Fitting a minibinder to the surface of FabZ

The surface covered by this binder combines an exposed stretch of strand backbone, hydrophobic side chains and a few charges. It belongs to bacterial 3-hydroxyacyl-[acyl-carrier-protein] dehydratase FabZ, and the 73-residue minibinder meets it with its second and third helices.

Target sequence: MDVQLPIEAKDIQKLIPHRYPFLQLDRITAFEPMKTLTAIKNVSINEPQFQGHFPDLPVMPGVLIIEAMAQACGTLAILSEGGRKENEFFFFAGIDEARFKRQVIPGDQLVFEVELLTSRRGIGKFNAVAKVDGQVAVEAIIMCAKRVV

Starting binder: RRMVDIIRDQLVNFNRDNQGLIPYTYAEYYIGFIALIAEAKANGQLTKEEVDYLRELNVDLFVDFLREWKARQ

In silico complex, binder last:
């Protein structure tokens, strides 16, 4: 399947079901079938999570960075299968070895680099890294499960 | 009580008791359960088989919620 890069947000919506305000990926910038994908998210002060996290100190919640990494893993899986089949979705199912190394704040661009490690019986295991300015902010092993809804 | 049973009951009871949530709100708790299972695994409180069971149960309960929510639209 020929993939035209970059994939913009409107076309990411054709690959994964996530929508505002849960869709975290702004653009897919690199893709190697069954191997790797790179995506970005620009973190902006007007995003809804900053109402409560935290009123006097805006910090991107680590769980949302993890969610974004899982969305990137699901995107790698869907693109590697040649696109999304109707009613089939990859769900974030598990996380191992999570490390949070740097705070992420409004004005940062998150770069997600994800790698498929194994894929079997509708379950994918991925190495995932989120970077800001070339420095690792978050790393984890992520599992996604394919389900029909 | 074993840890696997405690977590299983939390997943099942949450799903039963919270069918009225919108998907976004349910997803926030769903991710919290992913973290709970990961923590129990890291602390040596679950076998590999129990981790796999709980992860799949959590996903399947979320899928059931989404199907029920979709049916009400």
């Amino acid at each position: 399947m020929d993939v035209q890069l970059p994939i913009e947000a409107k076309d990411i919506q054709k690959l994964i079901p996530h929508r505002y305000p849960f869709l975290q990926l702004d653009r897919i910038t690199a893709f190697e079938p069954m191997k790797t994908l790179t995506a970005i998210k620009n973190v902006s002060i007007n995003e809804p999570q900053f109402q409560g996290h935290f009123p006097d100190l805006p910090v991107m919640p680590g769980v949302l960075i993890i969610e974004a990494m899982a969305q990137a893993c699901g995107t790698l899986a869907i693109l590697s299968e040649g696109g999304r089949k109707e009613n089939e979705f990859f769900f974030f199912a598990g996380i191992d070895e999570a490390r949070f190394k740097r705070q992420v704040i409004p004005g940062d661009q998150l770069v997600f680099e994800v790698e498929l490690l194994t894929s079997r019986r509708g379950i994918g295991k991925f190495n995932a890294v989120a970077k800001v300015d070339g420095q690792v902010a978050v790393e984890a092993i992520i599992m996604c499960a394919k389900r029909v809804v | 009580r074993r840890m696997v049973d405690i977590i299983r009951d939390q997943l099942v009871n949450f799903n039963r008791d919270n069918q009225g949530l919108i998907p976004y709100t349910y997803a926030e708790y769903y991710i919290g359960f992913i973290a709970l299972i990961a923590e129990a695994k890291a602390n040596g409180q679950l076998t590999k088989e129990e981790v796999d069971y709980l992860r799949e149960l959590n996903v399947d309960l979320f899928v059931d919620f989404l199907r029920e929510w979709k049916a009400r639209q």

All structures and changes in binding here come from computation, not experiment. Each candidate mutates the reference, the best binder so far, and is compared with it.

What does K41R do in helix 2? It is predicted to weaken binding. The lysine packs against target D96 and forms a salt bridge with it, whereas arginine finds no lasting partner. Keeping the charge is apparently not enough, and K41 stays.

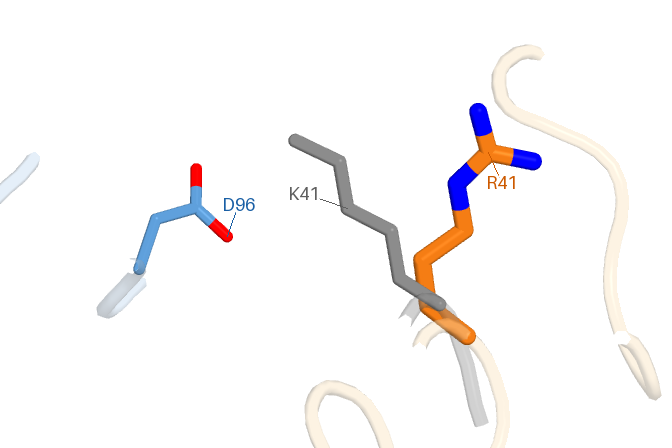
K41R, with the old side chain in gray, the new one in orange and target D96 in blue. Each close-up shows one of several predicted models, with close polar atoms joined by dashes; some don't hold up in repeat predictions, and the text doesn't count them.

How does E28M fare on the same helix? It ranks better and becomes the reference. Glutamate has no stable target contact, but methionine reaches target L64, probably suiting this nonpolar spot better than a charge. Binder V63 also picks up target V149.

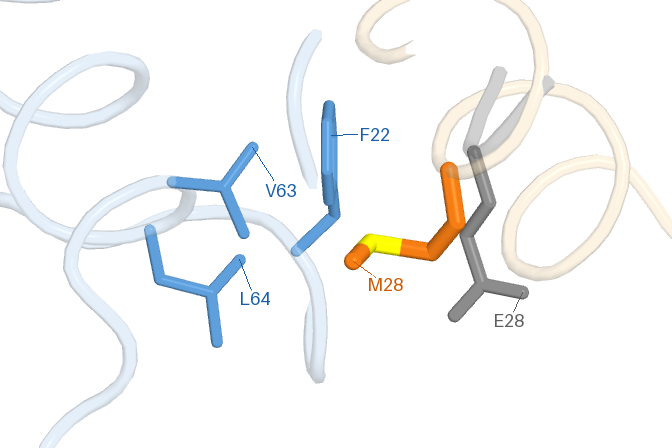
E28M beside target F22, V63 and L64.

Does I31L, one turn along, make a difference? Predicted binding is about the same. Both isomers lie against target F22, V63 and E67. Leucine adds target F92 without evident benefit, so the reference keeps isoleucine.

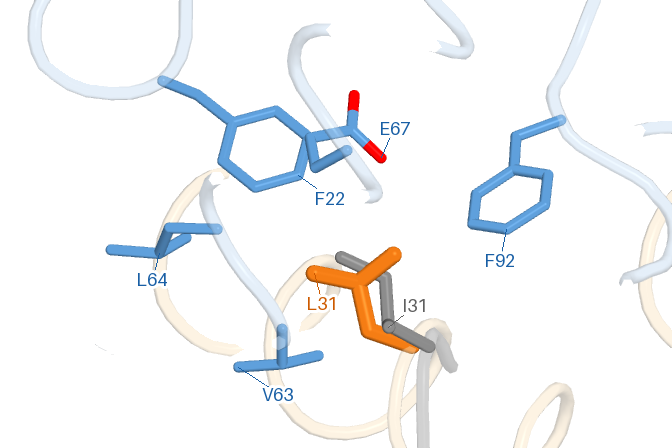
I31L among target F22, V63, E67 and F92.

What comes of A38S/V59A/L66F? The predicted loss is large. In the reference, binder A38 touches target I95, while on helix 3, V59 meets target A93 and R147 and L66 meets target F91. The candidate cannot be placed reliably on FabZ, so no single mutation can be blamed.

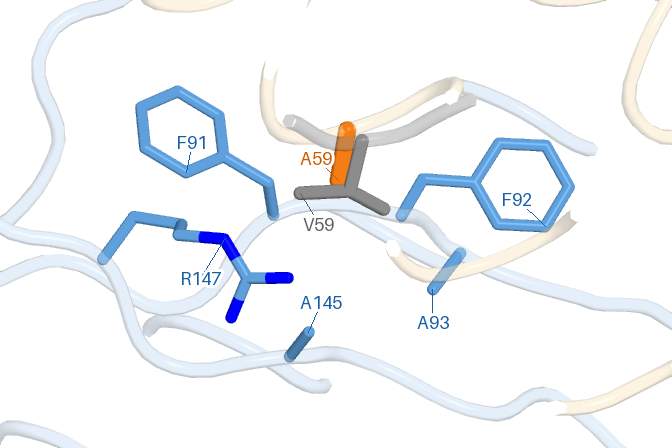
V59A with target F91, A93, A145 and R147.

And M28L/Y30Q/I34L/A38L, all in helix 2? This candidate ranks far worse. Binder Q30 and L34 preserve their predecessors' contacts, and L38 adds target D96, but L28 only grazes target F22 and L64. Binder I31, K41 and V63 lose packing against target F22, D96 and V149, respectively. Together, the new shapes may unsettle the wider fit.

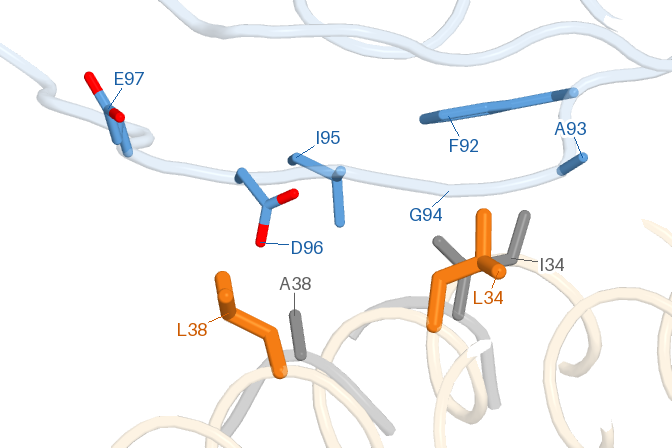
I34L and A38L along target residues F92 to E97.

What does one extra carbon, V59I, do in helix 3? It is expected to hurt. Isoleucine still meets target A93 and R147, but binder K41 stops packing against target D96, and binder R55 loses its hydrogen bond to the target's I95 backbone. The added bulk may nudge the helices off the strand.

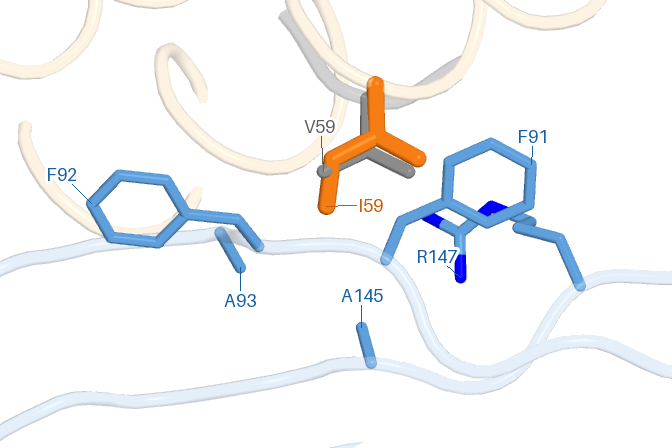
V59I near target F91, A93 and R147.

How about Y30E in helix 2? The candidate is predicted to bind more weakly. Tyrosine hydrogen-bonds to the backbone of target F92, which glutamate hardly touches. A plausible reason is that this site needs a hydrogen-bond donor, and charged glutamate has none on its side chain.

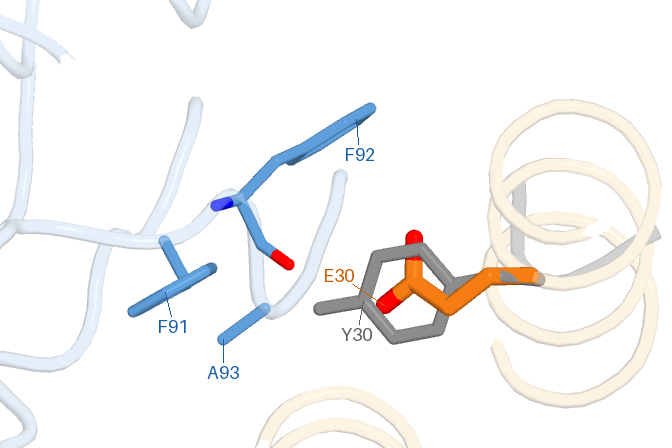
Y30E beside target F91, F92 and A93.

Where does I31F/I34L/R55M land? It ranks far worse, with no trustworthy bound arrangement. Binder I31 normally meets target F22, V63 and E67, and I34 lies along target F92 to I95. Methionine cannot reproduce R55's hydrogen bond to target I95 or salt bridge with target D96, though the three effects cannot be separated.

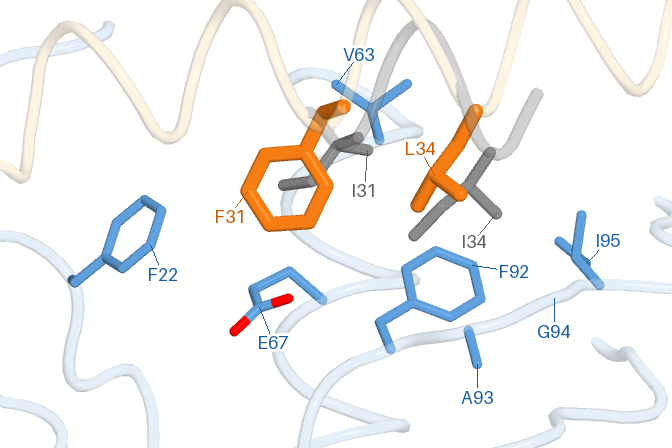
I31F and I34L with target F22, E67, F92 and I95.

What follows from E56Q/D60E/V63W/R67F in helix 3? Binding is predicted to be much weaker, and the binder's placement is uncertain. In the reference, E56 and D60 pair with target R147, binder V63 rests on target F91, R147 and V149, and R67 hydrogen-bonds to the target's V148 backbone. Lost polar bonds and crowding are both possible causes.

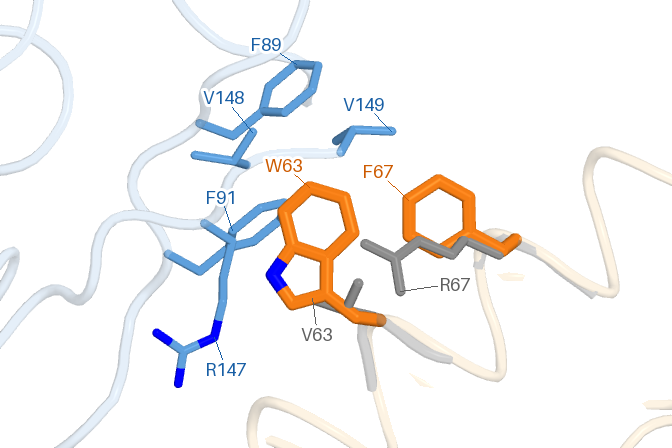
V63W and R67F near target F91, R147, V148 and V149.

How does A27F/Y30W/I34N/V63Y compare? It is a large predicted loss, again without a dependable model of the complex. The original side chains contact target F22, the F91 to I95 strand, R147 and V149. Three larger aromatics and a polar replacement for I34 may disrupt that packing.

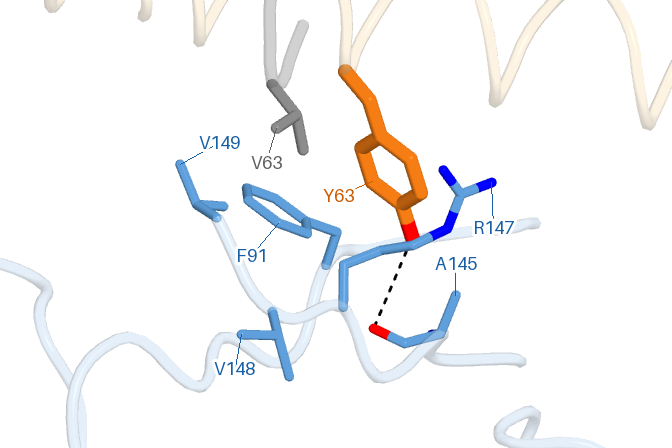
Binder V63Y with target F91, R147 and V149.

What happens with E56L alone? The candidate is predicted to bind more tightly and becomes the reference. A salt bridge with target R147 gives way to packing against target I123, and binder R55 gains target A93. Since binder D60 also pairs with that arginine, a hydrophobic contact may be worth more here than another acid.

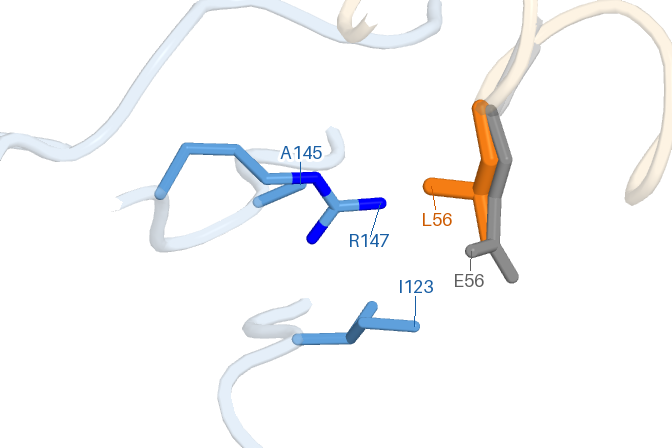
E56L beside target I123, A145 and R147.

What about I31L/A35M/K70R? It ranks better, and all three mutations carry forward. Binder L31 trades target F22 for F92. Two previously unengaged positions join in: M35 on helix 2 packs against target V63 and I95, and R70 on helix 3 hydrogen-bonds to the target's V149 backbone. Their longer reach may explain the predicted gain.

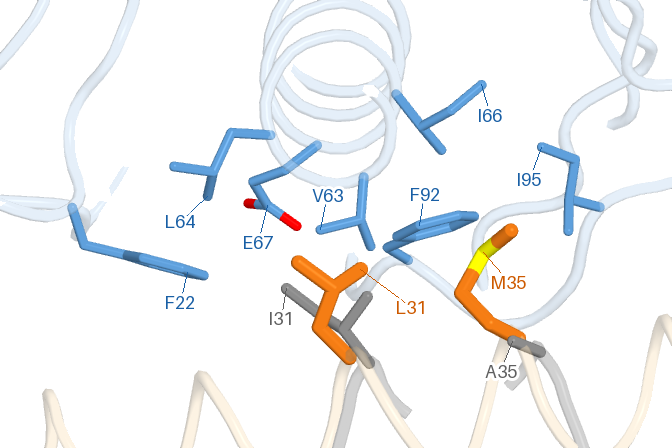
I31L and A35M among target F22, V63, F92 and I95.

Does Y30H shift the balance? It ranks about level, so the reference is unchanged. Histidine retains the hydrogen bond to the target's F92 backbone, consistent with the need for a donor. Binder R55 also gains target M143, to no clear effect.

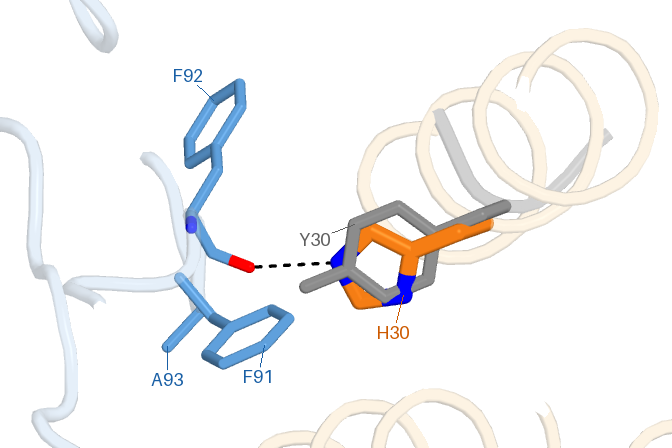
Y30H next to target F91, F92 and A93.

What is the effect of A27L in helix 2? It is predicted to bind worse. Leucine touches target F22 as alanine does, and binder A38 gains target I95. However, binder M28 loses target F22, M35 loses target V63, and R70 loses its bond to target V149. A larger residue here seems to displace other contacts.

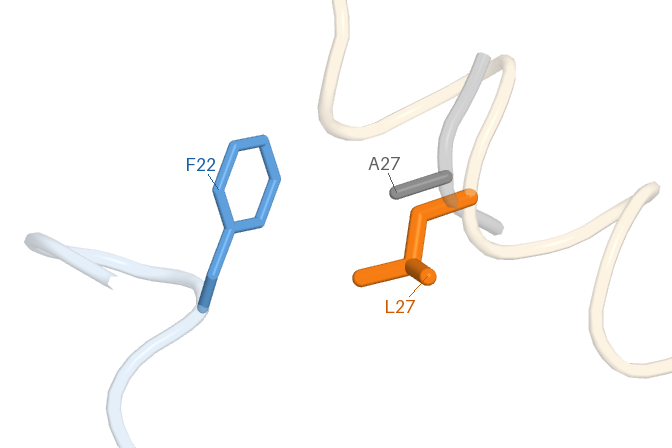
A27L beside target F22.

What if L31I restores the earlier isomer? Predicted binding hardly moves, and leucine stays. Isoleucine contacts target F22 and E67 instead of target V63, E67 and F92. Binder M35 loses target V63 while A38 gains target I95. This suggests that the earlier triple mutation owes its predicted gain to A35M, K70R or both.

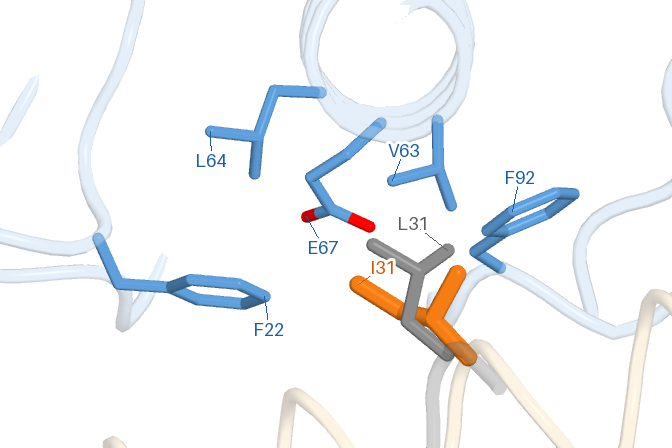
L31I among target F22, V63, E67 and F92.

How does L11M/Y24N/Y30H/V51A turn out? It brings a predicted gain and becomes the reference. On helix 2, N24 exchanges tyrosine's packing against target P21 and F22 for a hydrogen bond to the target's Y20 backbone, and H30 keeps the bond to target F92. Binder positions 11 and 51 make no persistent target contact before or after.

Elsewhere, binder A38 takes over target I95 from M35, L66 gains target V149, and K41 keeps only its salt bridge with target D96. The new hydrogen bond may contribute, but Y24N is not tested alone.

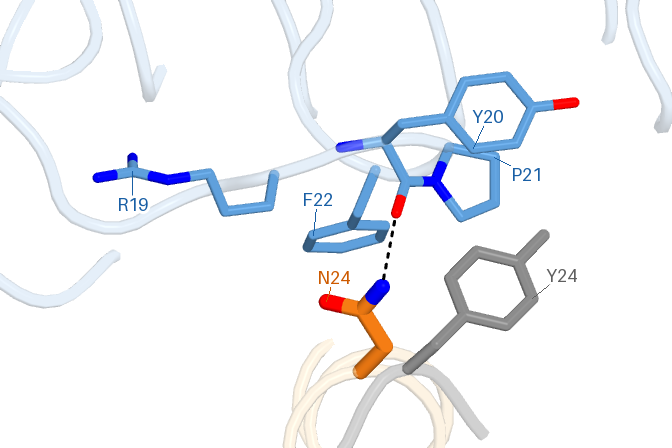
Y24N at the target loop of R19, Y20, P21 and F22.

And K41P? It is expected to hurt badly and is not kept. The salt bridge with target D96 disappears, with nothing in its place. Proline also lacks the backbone NH used in helical hydrogen bonds, so it may distort helix 2.

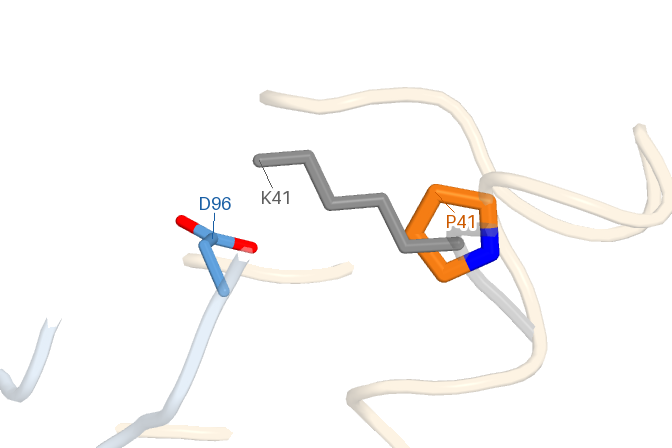
K41P near target D96.

The best design overall carries L11M/Y24N/E28M/Y30H/I31L/A35M/V51A/E56L/K70R. It ranks far better than the starting binder, and its interface is modelled with confidence.

Final binder: RRMVDIIRDQMVNFNRDNQGLIPNTYAMYHLGFIMLIAEAKANGQLTKEEADYLRLLNVDLFVDFLREWRARQ

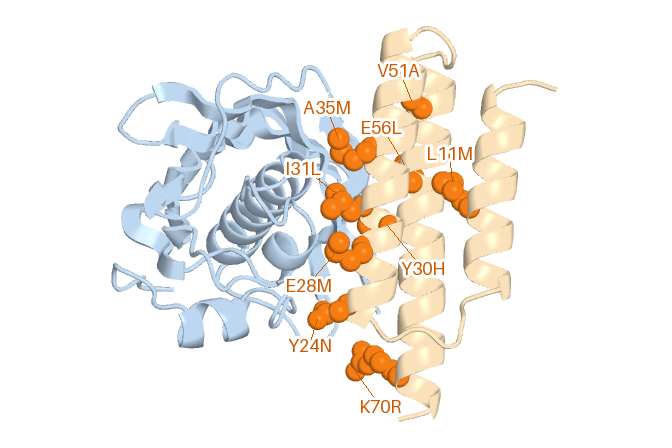
The final complex, with FabZ in pale blue, the binder in pale orange and side chains that differ from the start as orange spheres.

For this target, the predictions favor a hydrophobic center, with binder I34, A38, V59, F62, V63 and L66 covering the target's F91 to I95 strand. Around it they favor methionine at binder position 28, leucine at 56 and either leucine or isoleucine at 31. Binder M35 extends this packing, though its support comes from a combined mutation.

The favored polar anchors are K41 and R55 facing target D96, D60 facing target R147, and tyrosine or histidine at 30 bonding to the target's F92 backbone. Binder N24, R67 and R70 add backbone hydrogen bonds at the edges, with their individual worth untested. The predictions discourage extra bulk at binder positions 27 and 59, glutamate at 30, arginine or proline at 41, and reshaping several central contacts at once.